The target is a CENP-V/GFA domain-containing protein from leotiomyceta.

Target sequence: MSSGHCLCGGVKVEVSGDPVAVVLRYCLDCRKTSGSTHGLNWVVPGDLVQLEGPSKTFTKLSKAGNPVTNTFCPTCGTTVFRDGPAAPGIKFVKAGIFDGPELLATIKPQGEIFVSRRPVWMSPIEGASQKKEMME

Starting binder sequence: SAAEEELLRFMRADAEKNGGFPDEPAVYRELFRIMRKFPLTPAEQFDLVVLMFQFFEESMAELAARAQ

Here is the predicted structure of the unmutated complex.
């Protein structure tokens, strides 16, 4: 069981199992929702994800035309996960919401996607799959 | 690879059984089983996940094409 929350603590997310993958995603939308050069996502079957608290959603079409819904805390702005019909039954949980530094230090990304947008000053993760195209 | 072939075989059979799109929970269970069965590197495990999503995308496109 992995537990995380938004910056203010009002929105909480619990994951009752293992992610099927951990991935860095460098697309422009991930940069905006994460406020960073990339998003760090746990790819989780949706039935393992429990959401509590006063969250809101924002939906935008991806480059491929698929609706992508981001769930966030309206009080503090933290995005906790995204989902959409392009990956049915999956939630992409923002791993940065988990407080345990051991989780982030020990659960290494297995892949990086949309790597054409990786900043030139960032090195690829050793041993991780490198994908130019996006999953969605 | 043998792992990819095994996953594809399962997803194809499951999709046909379920009217053209696989039962996602069953696919996730099979994916975990395959990852335990084969000595896969982290990159190879991720490639299986990519294969699964590609299959989902192709299956959705085929169903949409039949409906036209």
């Amino acid at each position: 069981m992995s537990s995380g929350h938004c910056l203010c603590g009002g929105v909480k997310v619990e994951v009752s199992g293992d992610p099927v993958a951990v991935v860095l995603r460098y697309c422009l939308d991930c940069r905006k929702t994460s406020g960073s050069t990339h998003g760090l996502n746990w790819v989780v079957p949706g039935d393992l994800v429990q959401l509590e608290g006063p969250s809101k959603t924002f939906t935008k079409l991806s480059k491929a035309g698929n609706p992508v819904t981001n769930t966030f805390c309206p009080t503090c702005g933290t995005t906790v996960f995204r989902d959409g019909p392009a990956a049915p039954g999956i939630k992409f949980v923002k791993a940065g919401i988990f407080d345990g530094p051991e989780l982030l230090a020990t659960i290494k990304p297995q892949g990086e996607i949309f790597v054409s947008r990786r900043p030139v000053w960032m090195s690829p993760i050793e041993g991780a799959s490198q994908k130019k195209e996006m999953m969605e | 690879s043998a792992a990819e072939e095994e996953l594809l075989r399962f997803m194809r059979a499951d999709a046909e059984k379920n009217g053209g799109f696989p039962d996602e929970p069953a696919v996730y269970r099979e994916l975990f089983r395959i990852m335990r069965k084969f000595p896969l590197t982290p990159a190879e495990q991720f490639d299986l996940v990519v294969l699964m999503f590609q299959f989902f995308e192709e299956s959705m496109a085929e169903l949409a094409a039949r409906a036209q």

All structures here are computed, and every effect on binding is judged from those models rather than measured.

The first variant carries E24P, in the binder's second helix, and predicted affinity increases sharply. Glu24 lies against the target's Pro88, in a loop, and Pro24 keeps that contact, while the binder's Tyr28 gains one with the neighbouring target residue Gly89. A rigid, nonpolar ring plausibly suits Pro88 better than a flexible, charged side chain does, and it may also steady this end of the helix. The variant becomes the incumbent, the design on which further substitutions are made and against which they are compared.

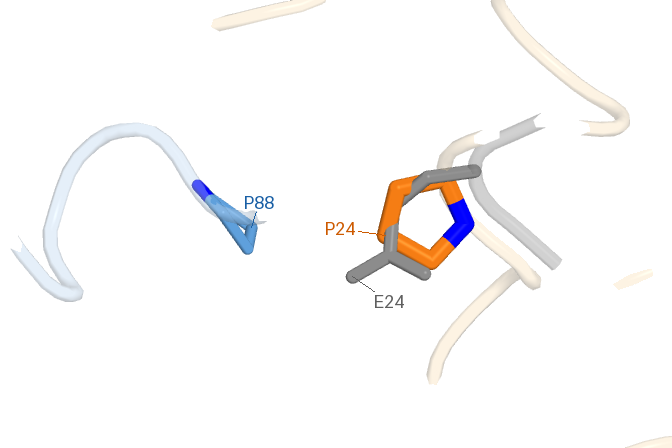
E24P beside the target's Pro88, with the old side chain in gray, the new one in orange and the target in blue. In every panel, a dashed line is a polar contact in that particular model; the description keeps to bonds found in a majority of the models.

F53H, in the third helix, is predicted to weaken binding. The binder's Phe53 sits in a nonpolar patch formed by the target's Val43, Ala87, Ile90 and Met135, and of these His53 reaches only Met135. The smaller, more polar ring probably fills the patch poorly and is more costly to take out of water. Phe53 stays.

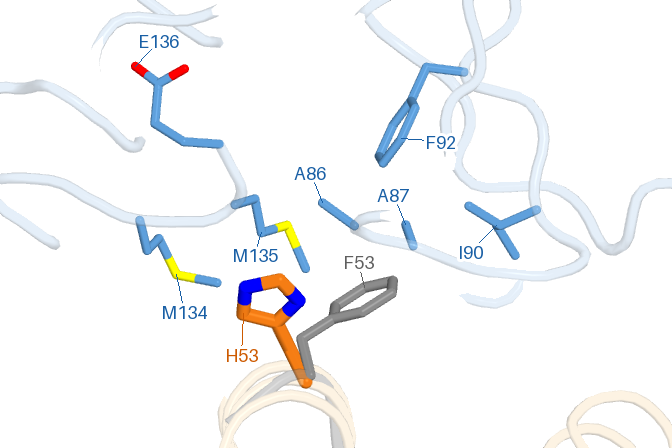
F53H, with target residues including Ala87, Ile90, Phe92 and Met135.

With L31K, in the second helix, predicted affinity decreases steeply. Leu31 rests on the target's Val20, and Lys31 still does, even adding a hydrogen bond to its backbone. The surrounding contacts change, however: the binder's Tyr28 trades the target's Gly89 for Val20, and the binder's Phe32 loses the target's Pro19. The hydrogen bond apparently cannot repay the cost of placing a charge among nonpolar side chains and disturbing their fit, and the incumbent keeps Leu31.

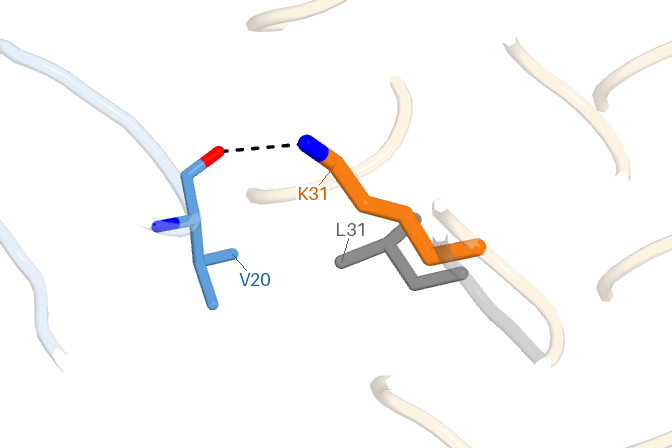
L31K next to the target's Val20.

The A43L variant, altered early in the third helix, is a poorer predicted binder. Alanine and leucine both touch the target's Ser129, so the larger side chain finds no new partner. It may crowd this small polar residue or leave nonpolar surface exposed, though the contacts do not settle the cause. Ala43 is retained.

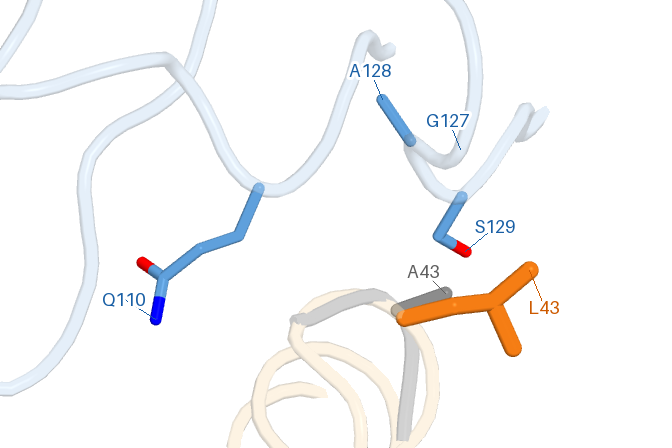
A43L near the target's Gln110, Gly127, Ala128 and Ser129.

M35Y, in the second helix, is predicted to strengthen binding. Met35 only grazes the target's Val20, whereas Tyr35 lies against it and forms a hydrogen bond to its backbone. Tyrosine seems suited to this piece of strand because it offers both a broad ring for the valine side chain and an uncharged polar group for the main chain. The substitution joins E24P in the incumbent.

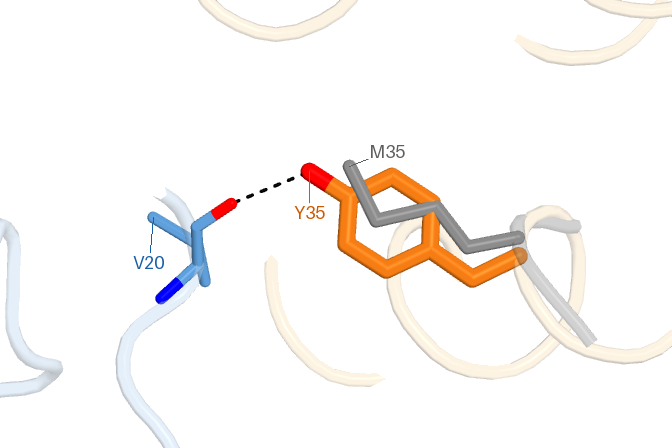
M35Y alongside the target's Val20.

V49I, in the third helix, is predicted to be harmful. Both side chains contact the target's Val20 and Ala21, so the contacts alone do not explain the loss. One possibility is that valine already fills the space against this strand, leaving no room for an extra carbon. The binder keeps Val49.

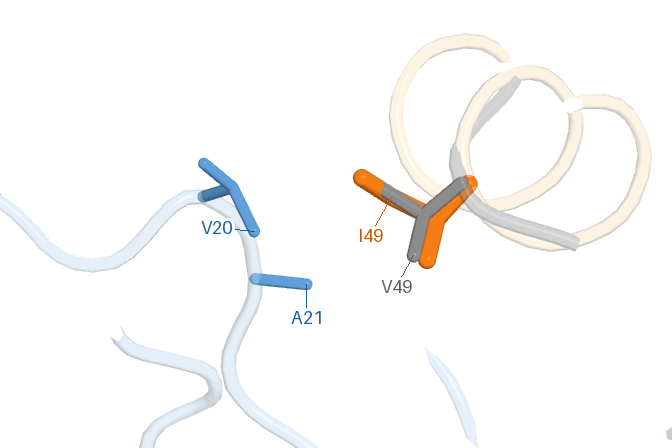
V49I with the target's Val20 and Ala21.

The next variant returns to binder position 53 with F53I, and predicted affinity decreases. In the incumbent, Phe53 touches the target's Val43, Ala87, Ile90, Met134 and Met135, while Ile53 makes no lasting contact with the target. Elsewhere, the binder's Met60 picks up the target's Pro85, and the binder's Phe46 loses the target's Ser129. Nonpolar character alone appears insufficient here, probably because the short, branched isoleucine cannot reach the patch. The substitution is dropped.

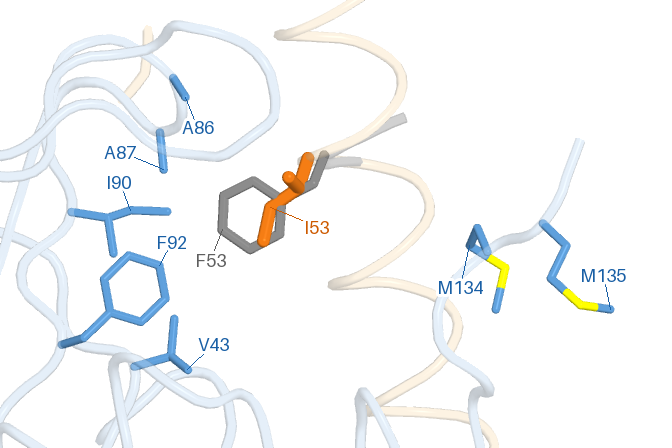
F53I and nearby target residues, among them Val43, Ala87, Ile90, Met134 and Met135.

P42N, at the start of the third helix, leaves predicted affinity about where it was. Asn42 meets the target's Gln110 just as Pro42 does. That contact evidently does not require a proline ring, and a small polar side chain is a reasonable neighbour for glutamine. With no clear gain, the incumbent keeps Pro42.

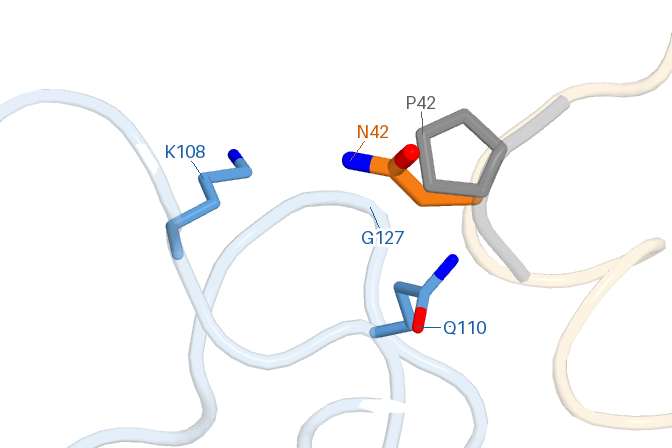
P42N near the target's Lys108, Gln110 and Gly127.

Much further along the third helix, M60Y is predicted to be harmless but no help. Met60 lies against the target's Ala86 and Pro88. Tyr60 instead contacts the target's Pro85 and hydrogen-bonds to its backbone. This looks like an even exchange of one hold on the loop for another, and it is not carried forward.

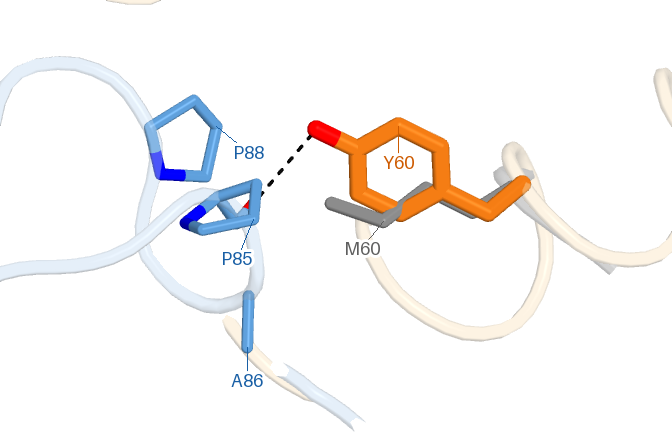
M60Y beside the target's Pro85, Ala86 and Pro88.

The F53M variant is about as good a predicted binder as the incumbent. Met53 keeps the target's Ala87 and Met135 but gives up Val43, Ile90 and Met134. Set beside histidine and isoleucine, this suggests that the position needs reach and nonpolar character together, which a long, flexible methionine can supply without an aromatic ring. Phe53 remains in place.

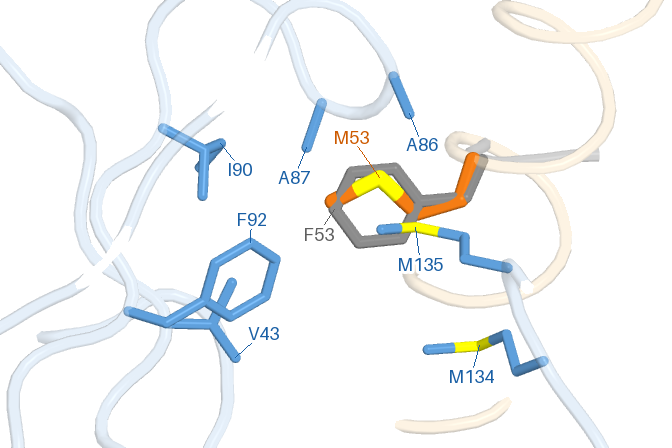
F53M among target residues including Val43, Ala87, Ile90, Met134 and Met135.

F46H, in the third helix, lowers predicted affinity. Phe46 spans the target's Ala21, Val23, Gln110, Gly111, Ile113 and Ser129. His46 keeps much of this footprint and hydrogen-bonds to Ser129, but it loses Ala21, and the binder's Asp47 loses its own hydrogen bond to Ser129. The new bond thus only replaces an existing one, while a polar ring is probably a worse partner for Val23 and Ile113. The incumbent is unchanged.

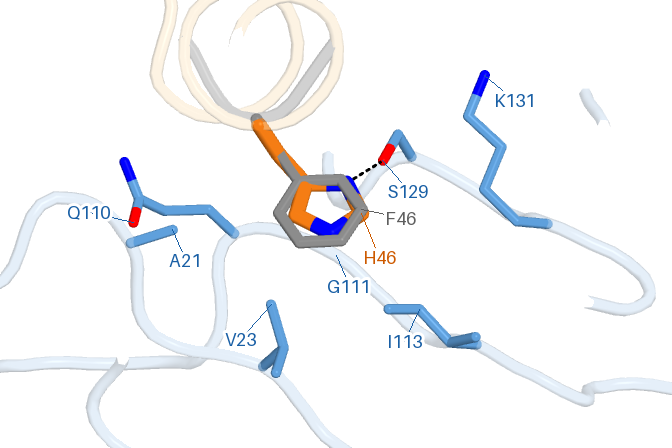
F46H with target residues including Ala21, Val23, Ile113 and Ser129.

E57Q, also in the third helix, makes no appreciable difference to predicted binding. Glu57 just brushes the target's Met135, and Gln57 is similarly loose against the target's Ala86 and Met135. The negative charge seems to matter little at this edge of the interface, and Glu57 is kept.

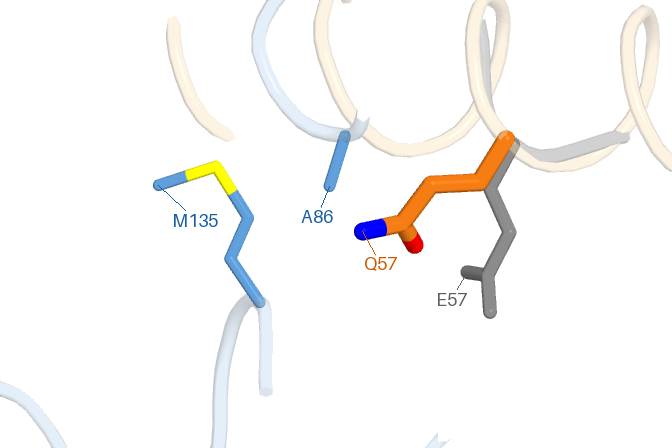
E57Q near the target's Ala86 and Met135.

At the adjacent binder position, F56V is predicted to weaken binding. Valine still touches the target's Pro88, as Phe56 does, and the binder's Phe53 gains a contact with the target's Phe92. No partner is lost, so the explanation may lie in the quality of the fit: an aromatic face can cover a proline ring more fully than a short, branched side chain can. Phe56 stays.

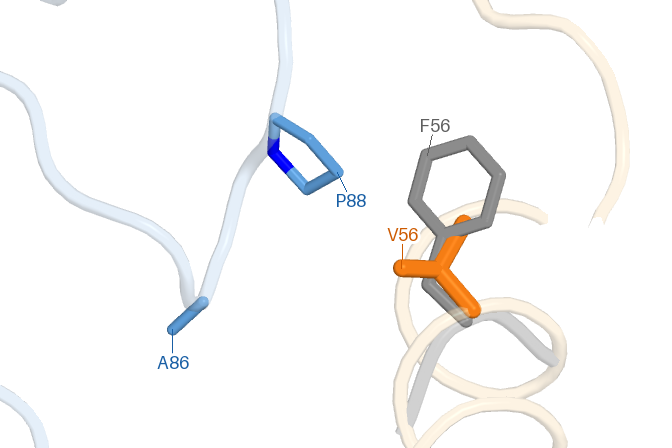
F56V beside the target's Ala86 and Pro88.

F46W gives a poorer predicted binder. Trp46 retains every target partner of Phe46 and extends to the target's Met134 as well, so a wider footprint does not guarantee a better result. The contacts give no direct reason, but the bulkier ring may fit awkwardly. Since histidine also falls short, the site appears to prefer both the size and the nonpolar face of phenylalanine, which is retained.

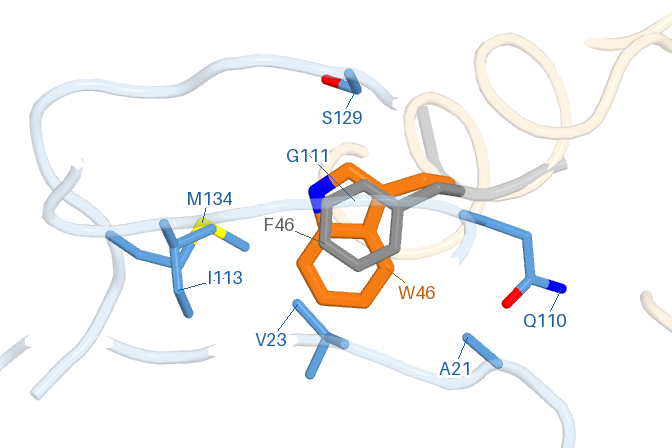
F46W with target residues including Val23, Ile113, Ser129 and Met134.

With P42V, predicted affinity decreases. Val42 contacts the target's Gln110, as proline and asparagine do, so the difference may arise within the binder. Proline and asparagine are both common around the start of a helix, where a branched valine may be less comfortable. The incumbent keeps Pro42.

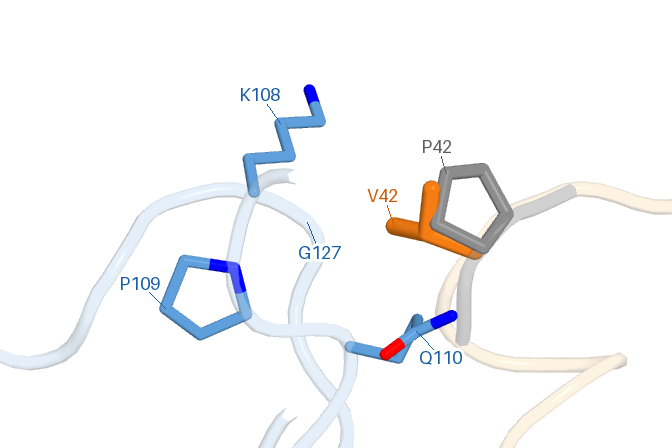
P42V near the target's Lys108, Pro109, Gln110 and Gly127.

A26E, in the second helix, is predicted to be neutral. Neither Ala26 nor Glu26 is in sustained contact with the target, which is consistent with an added charge having little effect here. The substitution is not adopted.

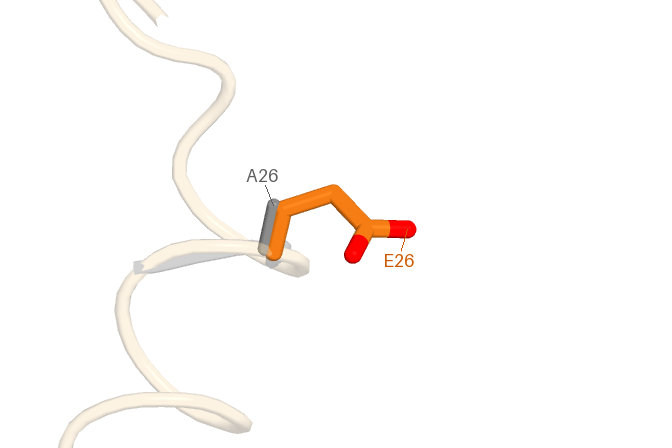
A26E, with no target residue close enough to be drawn.

M52I, in the third helix, is predicted to be helpful. Neither Met52 nor Ile52 steadily engages the target, and the changes elsewhere are losses: the binder's Phe53 leaves the target's Val43, and the binder's Met60 leaves the target's Ala86. The contacts do not account for the gain. Isoleucine may alter how the binder's helices sit against each other, but that is conjecture. This variant becomes the incumbent.

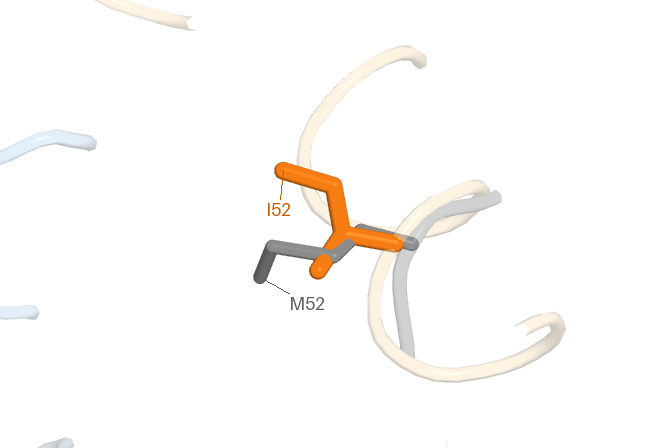
M52I, with no target residue near enough to appear.

The best design overall combines E24P, M35Y and M52I. It is a far better predicted binder than the starting design, and its interface is modelled with confidence.

Final binder sequence: SAAEEELLRFMRADAEKNGGFPDPPAVYRELFRIYRKFPLTPAEQFDLVVLIFQFFEESMAELAARAQ

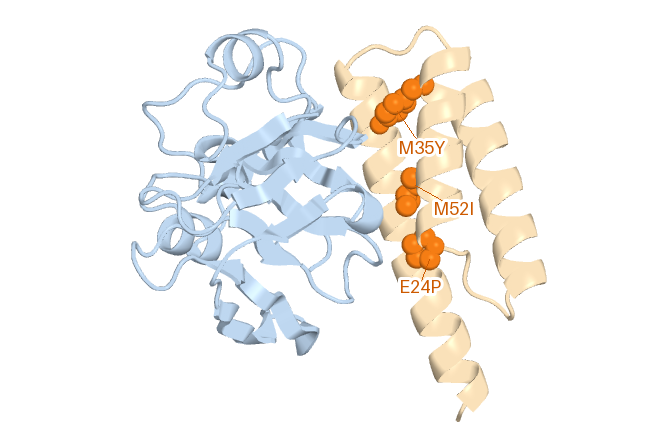
The whole final complex, with the target in pale blue, the binder in pale orange and the side chains of Pro24, Tyr35 and Ile52 as orange spheres.

For this target, the predictions favor a largely nonpolar interface with closely matched side chain sizes. Around the target's Pro88 they favor rings, supplied by the binder's Phe21, Pro24, Tyr28 and Phe56, with Tyr28 also hydrogen-bonding to the Pro88 backbone. Around the target's Val20 they favor uncharged cover from the binder's Leu31, Phe32 and Val49, together with Tyr35 and its hydrogen bond to the target backbone.

In the binder's third helix, position 46 does best with phenylalanine over the target's Val23 and Ile113. Position 53 needs a nonpolar side chain long enough to reach the target's Ala87 and Met135, either phenylalanine or methionine. Polar contacts lie alongside, from the binder's Gln45 to the target's Gln110 and from the binder's Asp47 to the target's Ser129 and Lys131, although no variant tests them directly. Isoleucine is preferred to methionine at binder position 52, apparently for indirect reasons, while positions 26, 57 and 60 each tolerate the one substitution tried.

The predictions argue most strongly against lysine at binder position 31. They also disfavor extra bulk at 43, 46 or 49, histidine at 46 or 53, and short, branched side chains at 42, 53 or 56. A new hydrogen bond looks worthwhile when it adds to the surrounding contacts, and offers no predicted benefit in the variants where it displaces them.